# Substitutions in a minibinder against S-adenosylmethionine decarboxylase proenzyme

The target was S-adenosylmethionine decarboxylase proenzyme from Veillonellaceae.

Target sequence: MSNYTGKHILLDCYGCKTEHIQSKESLLSIITAISKTIKIELIKTEESLTEEEVILAGFGLRSQVCIHAYPQLNYVAADIYTFEVGFNPTQAIQIMRKTLAAEKIRATSIRRGNIDAHPDMKPTTKSKTTTLRKVKNVGRQINQARKKFVSTIRKKTI

Starting minibinder sequence: QHSANFQFHELVHRNFRAALRGEPLSTELPDFDPEDLRQFLARADYYRALLAHRGRTLLDFGVSKEEAKAVVKALEGQLEDILRQAREQ

Predicted starting complex, target first:
Amino acid sequence: MSNYTGKHILLDCYGCKTEHIQSKESLLSIITAISKTIKIELIKTEESLTEEEVILAGFGLRSQVCIHAYPQLNYVAADIYTFEVGFNPTQAIQIMRKTLAAEKIRATSIRRGNIDAHPDMKPTTKSKTTTLRKVKNVGRQINQARKKFVSTIRKKTI
Amino acid sequence: QHSANFQFHELVHRNFRAALRGEPLSTELPDFDPEDLRQFLARADYYRALLAHRGRTLLDFGVSKEEAKAVVKALEGQLEDILRQAREQ
């Protein structure tokens, strides 16, 4: 009966401002905006908060939104999975760009076949990578953020 | 402490952090009850796509192709082991 076509959008958001990504409240606001815009229902949320990472994940029957924020890396990993027909991945990218003040977003969109026929069947994938145009120094910023991230651990151990 | 779905996300990011730091990989997960395994199985193909994407993320941070492939391979191995366990329930 149901021929759901699943859509995944996997996002890397670089150059995010730390103050926008260091709290559960900030990530909850983003998950709420995404779920309202793409009309998915999240039944359960789970979270984990450390100095290195803020994780907030929402799970629904046929949908999932997971956000991993790394304030020290100025980086957010976002993962959206839904079987809602008519979902436009560009809307999620626009929300993430605006709310995170990200300087660069790399996105992979994946379209799946009918999940009901084979529950763990590998998807038919068509990937699309979206990079914001202008970004002087984002590559340097990413490299500098990784170096800071590594040095923080060394200070803790010494 | 968390669902199998959440704990797999944590495992992925735990090894992402380890790769950035040049630390050993860690693939241990707790045992999951049957309902967690069923919920995990319903998302299996999503997790396969997620691992491929996160492998590319490591390249953005300057992790070598060889190291990124090793991380993805270890996580794919763990994913398939969990899926095998879920099907045997």

All structures and effects described here came from computational predictions of the interface, not from measurements.

1. The first candidate carried His2Arg and Arg48Met, and it performed about as well in silico as the starting design, which remained the parent sequence. His2, in the binder's N-terminal loop, had hydrogen-bonded to target Glu46 and the Glu47 backbone, whereas arginine only grazed these acidic residues. In helix 2, Met48 gave up a hydrogen bond to the backbone of target Asp120. These bonds appeared dispensable.

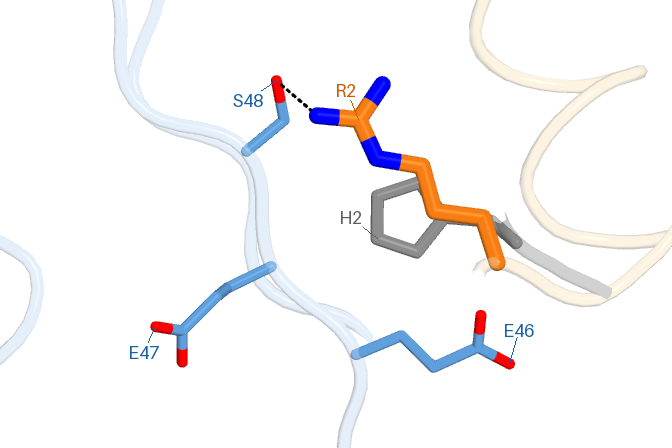
His2Arg beside target Glu46, Glu47 and Ser48, with the old side chain in gray, the new one in orange and target residues in blue. These views use one predicted model apiece and draw its polar contacts as dashes; the text counts only contacts that most of the models share.

2. With Leu50Asn, Phe61Val and Val63Gln, the predicted effect was negative. Phe61, at the end of helix 2, had nestled among target Tyr14, Leu73, Tyr75, Ile142 and Arg146, a largely hydrophobic patch that the smaller valine scarcely reached. Asn50 rested against target Leu10, and Gln63 made no lasting contact. Losing the aromatic ring was the likeliest cause, although that substitution was not tested alone.

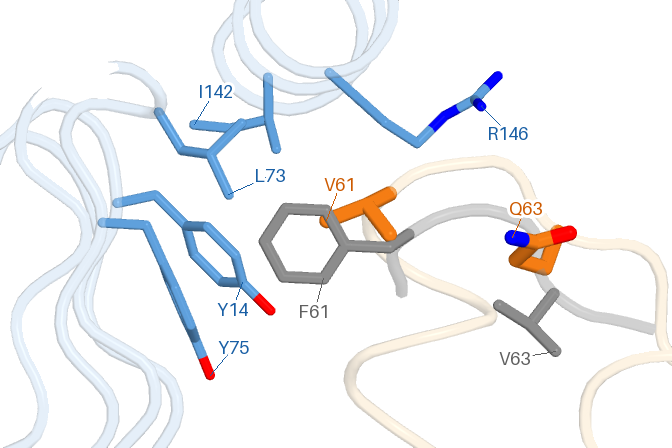
Phe61Val and Val63Gln, with target Tyr14, Leu73, Tyr75, Ile142 and Arg146.

3. Phe6Asn, Asp45Leu and His53Val together had a neutral predicted effect, so the parent sequence stayed. In helix 1, Asn6 lost the phenylalanine's broad contact with the target sheet around Ile55, Ala57 and Phe59. Leu45 exchanged a salt bridge to target Arg112 for nonpolar contact with Ala117, Met121 and Pro123. Val53 still lay against target Leu10 and Thr108, without histidine's hydrogen bonds. New packing may have offset the losses.

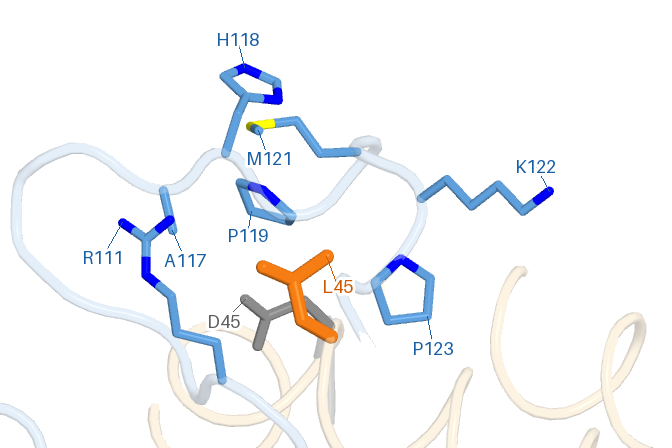
Asp45Leu near target Ala117, Met121 and Pro123, with the old binder superimposed on the new pose.

4. A candidate with Phe6Tyr, Ala19Val and Arg56Val roughly matched the parent sequence in silico and was not kept. Tyr6 had no stable contact, and the binder's N-terminal loop lost hydrogen bonds to target Glu46 and Glu47. Meanwhile, the Val19 backbone bonded to target Arg146, and Val56 leaned on target Arg106. Contacts near the binder's N-terminus again seemed replaceable.

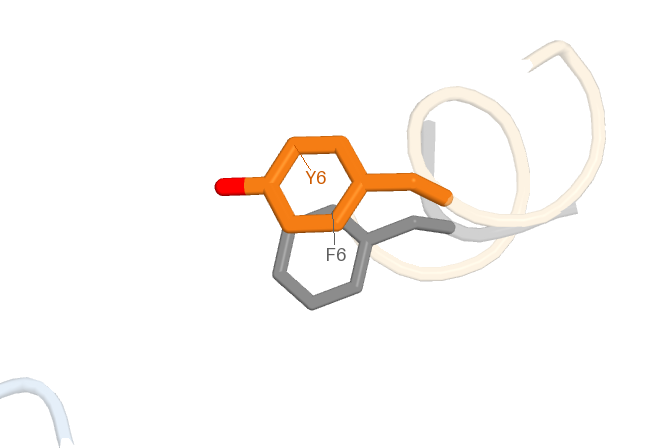
Phe6Tyr, with the old binder superimposed on the new pose and no target residue near enough to draw.

5. The combination of Asp60Ser, Phe61His and Val63Arg underperformed in silico. Ser60 replaced a salt bridge to target Arg106 with a hydrogen bond. The more polar His61 stayed with target Tyr14 but left Leu73, Tyr75 and Ile142 for Phe149 and Val150, while Arg63 brought a positive charge close to target Arg154. Both the vacated hydrophobic patch and charge repulsion could have contributed.

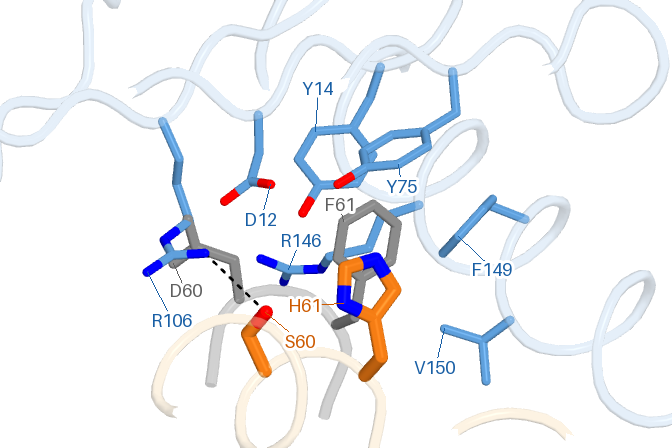
Phe61His and Asp60Ser, with target Tyr14, Tyr75, Arg106, Arg146, Phe149 and Val150.

6. His9Tyr and Arg87Asn left the prediction essentially unchanged and were not carried forward. His9 in helix 1 had hydrogen-bonded to target Gln64 and touched Cys66. The larger tyrosine lost that bond but reached target Ile55 as well as Cys66, perhaps an even exchange. In helix 3, Asn87 gave up a salt bridge to target Asp120, suggesting that this charge pair was not essential.

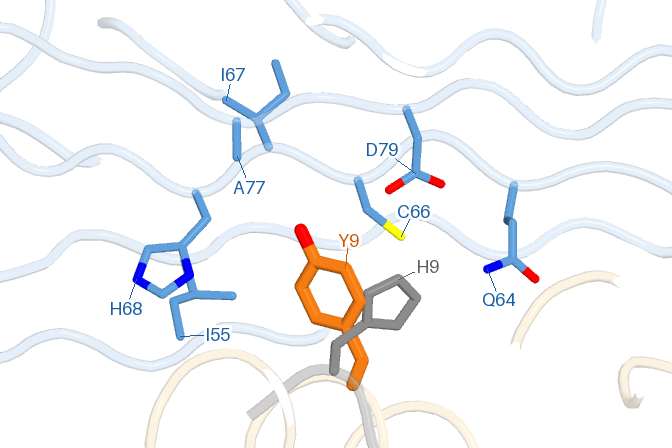
His9Tyr among target Ile55, Gln64, Cys66 and His68.

7. For Phe6Trp with Leu50His, the predicted effect was neutral, and the parent sequence was retained. Despite its larger ring system, Trp6 covered less of the target sheet, keeping only Ile55 and Ala57. His50 settled against target Leu10, which leucine had merely brushed. Extra bulk at binder position 6 thus did not translate into broader contact.

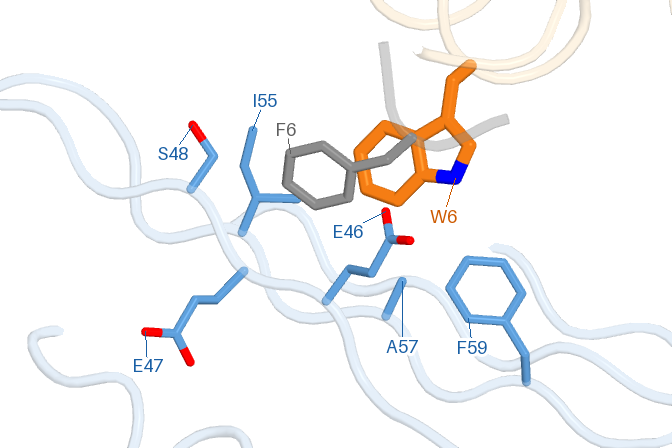
Phe6Trp, with target Glu46, Glu47, Ser48, Ile55, Ala57 and Phe59.

8. The candidate bearing Tyr46Met and Thr57Arg outperformed in silico and became the parent sequence. In helix 2, the flexible Met46 preserved tyrosine's contacts with target His8, Gln64 and Tyr81, but not Asp79. Arg57 lost threonine's hydrogen bond to target Asp12 and its contact with Tyr75, lying instead against Asp12 and the like-charged Arg106. Elsewhere, binder Glu10 met target Ile55, and binder Arg43 bonded to the backbone of target Ser63. These mixed changes did not clearly explain the gain, and neither substitution could be credited alone.

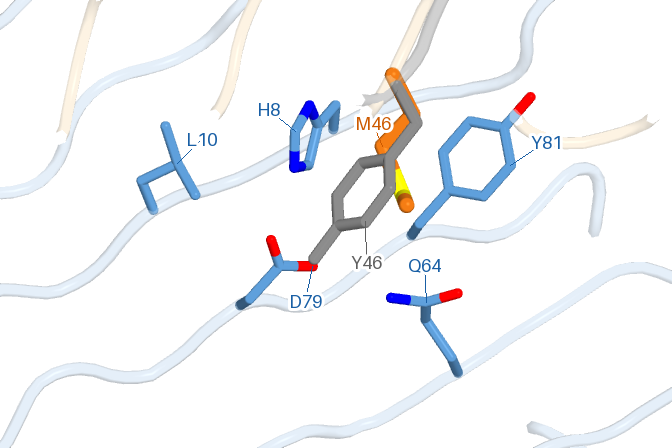
Tyr46Met beside target His8, Leu10, Gln64, Asp79 and Tyr81.

9. Adding His2Lys, Glu10Gln and Arg21Lys had a positive predicted effect, and all three entered the parent sequence. Gln10 in helix 1 kept the contact with target Ile55 and added a hydrogen bond to Glu53. Replacing a negative charge with a neutral hydrogen-bond donor beside that carboxylate plausibly helped, though the change was not isolated. Lys2 lost histidine's hydrogen bonds, while Lys21 lay on target Phe149 and Ile153 as arginine had. Binder His9 and Val12 also gained contact with target His68.

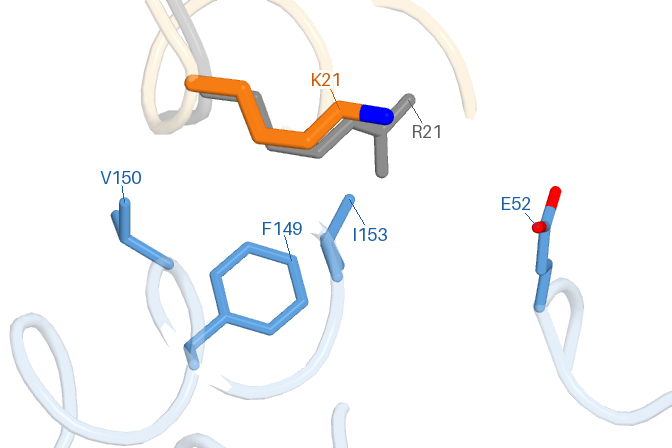
Arg21Lys, with target Glu52, Phe149, Val150 and Ile153.

10. With Phe6Leu, Arg17Gln and Phe61Tyr, the candidate underperformed the new parent sequence by a wide margin in silico. Leu6 retained only target Glu46 and Glu47. The uncharged Gln17 lost a salt bridge to target Glu52 and contacts with Tyr70 and Phe149, touching Ile153 instead. Tyr61 left target Tyr14, Leu73, Tyr75 and Ile142, possibly because its hydroxyl fitted that patch poorly. Disturbing several sites at once may explain the size of the drop.

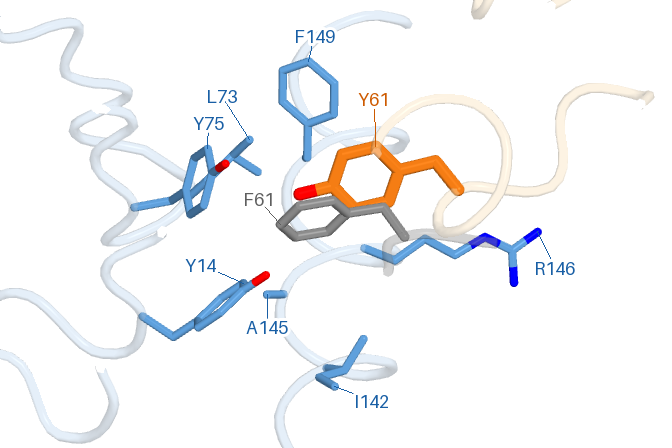
Phe61Tyr near target Tyr14, Leu73, Tyr75, Ile142, Arg146 and Phe149.

11. The predicted effect of Ala49Met and Arg54Pro was negative. Met49 reached target Tyr81, Ile110, Arg112 and Pro123, where alanine had made little contact. Pro54, however, lost arginine's hydrogen bond and packing with target His68, and binder His9 also disengaged from that residue. Proline lacks the backbone amide hydrogen that a helix relies on, so strain in helix 2 may have added to the cost.

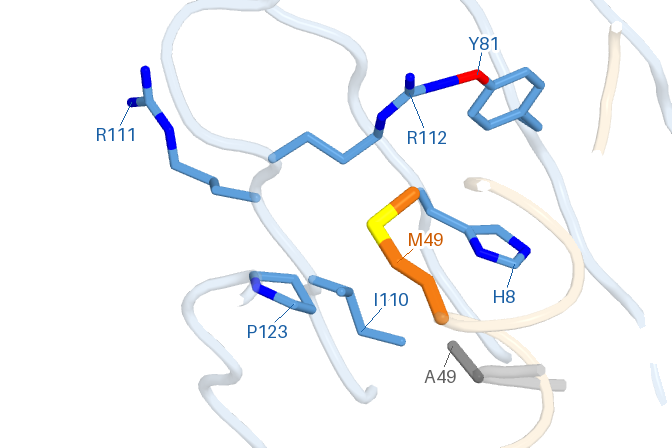
Ala49Met, with target His8, Tyr81, Ile110, Arg112 and Pro123.

12. Phe6Gly, Gln10Asn and Arg54Met gave a candidate that underperformed in silico. Gly6 had no side chain to cover the target sheet, and glycine tends to destabilize helices. The shorter Asn10 lost the hydrogen bond to target Glu53. Met54 suited a helix but, like proline, failed to hold target His68, hinting that arginine's polar contact there mattered.

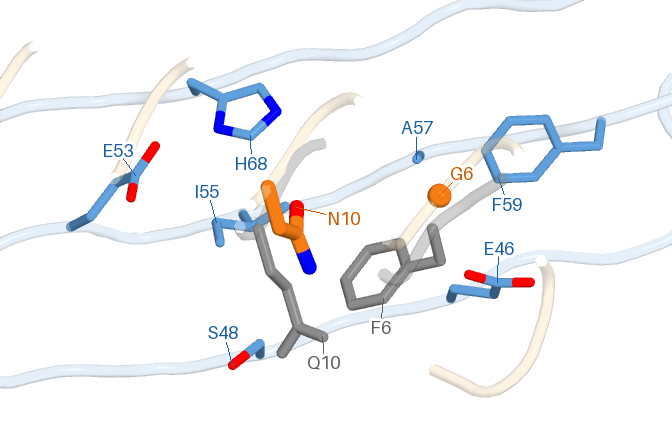
Phe6Gly and Gln10Asn, with target Glu46, Glu53, Ile55, Phe59 and His68.

13. A candidate with His13Tyr, Arg43Met and Asp60Ser came out about level in silico and was set aside. Tyr13 kept histidine's place against target Glu53, Ile55, His68 and Tyr70, adding a hydrogen bond to the Val54 backbone. Met43 traded arginine's hydrogen bonds for packing against target Arg62, Ser63, Gln64 and Tyr81, while Ser60 lost the bond to target Tyr14. Because serine was tolerated here, it seemed a less likely cause of the decline in candidate 5.

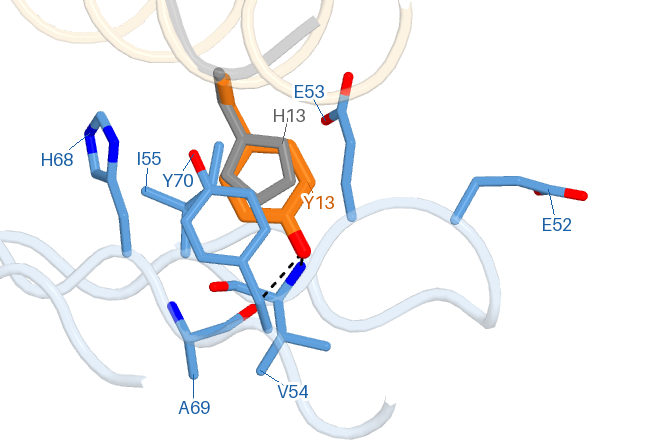
His13Tyr among target Glu53, Val54, Ile55, His68, Ala69 and Tyr70.

14. When Phe6Ile was paired with Val12Pro, the predicted effect was negative. Ile6 touched target Glu46 and Glu47 but no longer the hydrophobic Ile55, Ala57 and Phe59. Pro12 lost valine's contact with target His68, as did the nearby binder His9. Since earlier candidates had tolerated lost packing at position 6, a proline within helix 1 was the more probable cause.

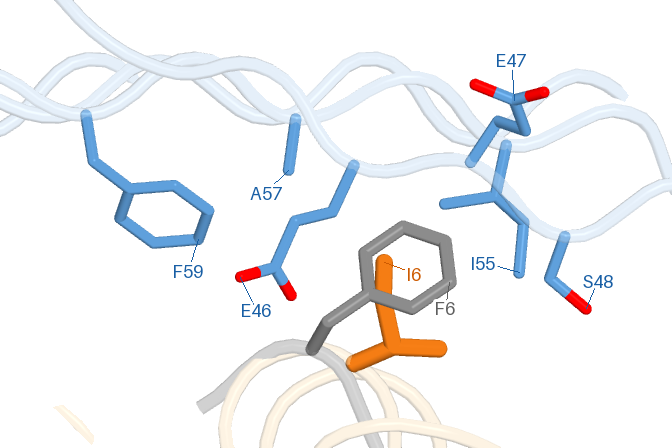
Phe6Ile, with target Glu46, Glu47, Ser48, Ile55, Ala57 and Phe59.

15. Gln10Asn, His13Asp and Phe16Trp made no appreciable difference in silico, leaving the parent sequence in place. Asn10 again lost the bond to target Glu53. Asp13 put a negative charge near that same glutamate but hydrogen-bonded to target Tyr70. Trp16 kept the ring contacts with target Tyr70 and Tyr75 and extended to Leu73, which may have compensated.

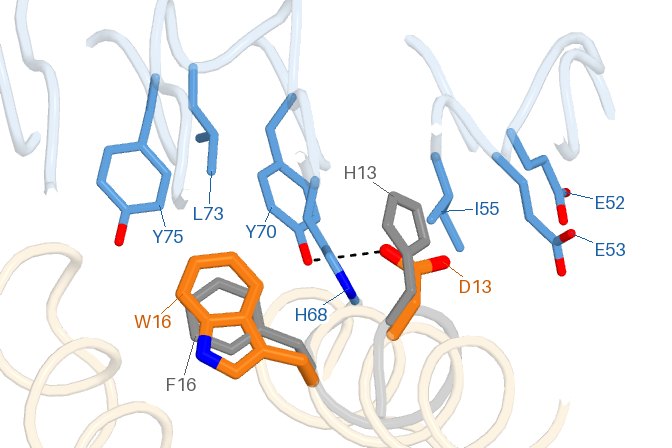
His13Asp and Phe16Trp beside target Glu53, Ile55, Tyr70, Leu73 and Tyr75.

16. For His13Arg, Met46Gln and Arg57Ser, the predicted effect was strongly negative. The binder could not be placed reliably on the target, so there were no new contacts to explain the result. In the parent sequence, His13 had fitted beside target His68 and Tyr70, Met46 against target His8 and Tyr81, and Arg57 along target Asp12 and Arg106. A long charged side chain, a more polar one or a much shorter one, respectively, could have disrupted these sites.

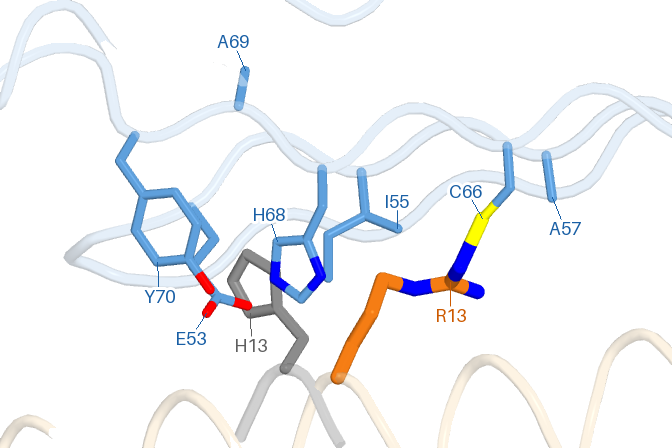
His13Arg, with target Glu53, Ile55, His68, Ala69 and Tyr70.

17. Arg43Tyr, Arg57Lys and Asp60Glu had a neutral predicted effect and were not adopted. Tyr43 kept arginine's bond to the backbone of target Ser63 and replaced its other hydrogen bonds with packing around Gln64 and Tyr81. Lys57 formed a salt bridge with target Asp12 and a hydrogen bond to Tyr14, but remained near the positive Arg106. Glu60 bonded to target Tyr14 as aspartate had. Lost packing at binder Leu20 and His53 may have cancelled any gain.

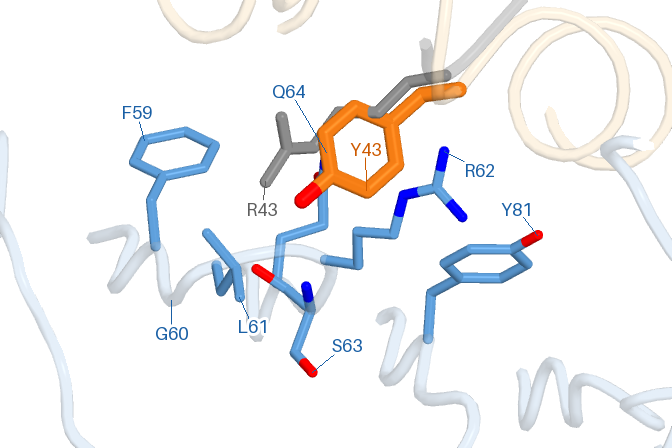
Arg43Tyr near target Gly60, Arg62, Ser63, Gln64 and Tyr81.

The best design in silico was candidate 9, which differed from the start by His2Lys, Glu10Gln, Arg21Lys, Tyr46Met and Thr57Arg. Its interface was predicted with confidence.

Final sequence: QKSANFQFHQLVHRNFRAALKGEPLSTELPDFDPEDLRQFLARADMYRALLAHRGRRLLDFGVSKEEAKAVVKALEGQLEDILRQAREQ

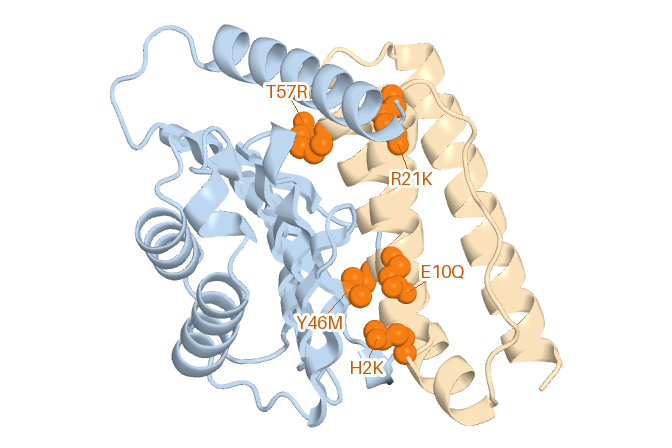
The final complex, with the target in pale blue, the binder in pale orange and side chains that differ from the start as orange spheres.

Overall, the predictions favored a binder that laid helices 1 and 2 across the target's sheet. Because substitutions always came in groups, the preferences at single positions are inferences. The clearest was for phenylalanine at binder position 61, against target Tyr14, Leu73, Tyr75 and Ile142, since every candidate that replaced it underperformed. Contact with target His68, through binder His9 and Arg54, also appeared valuable.

Along helix 1, the favored design placed a neutral glutamine at position 10 beside target Glu53, an aromatic ring at 16 against target Tyr70 and Tyr75, and arginine at 17 opposite target Glu52. Position 13 accommodated histidine, tyrosine or aspartate. Along helix 2, the predictions favored methionine at 46 near target His8 and Tyr81, together with arginine or lysine at 57 beside target Asp12. Binder positions 2, 43 and 60 accepted varied side chains, and Phe6 was sometimes replaceable despite its broad contacts.

The predictions argued against proline within either helix, smaller or more polar residues at 61, and the combination of Arg13, Gln46 and Ser57 in the binder. New packing at one site was no guarantee of better predicted binding when contacts elsewhere were given up.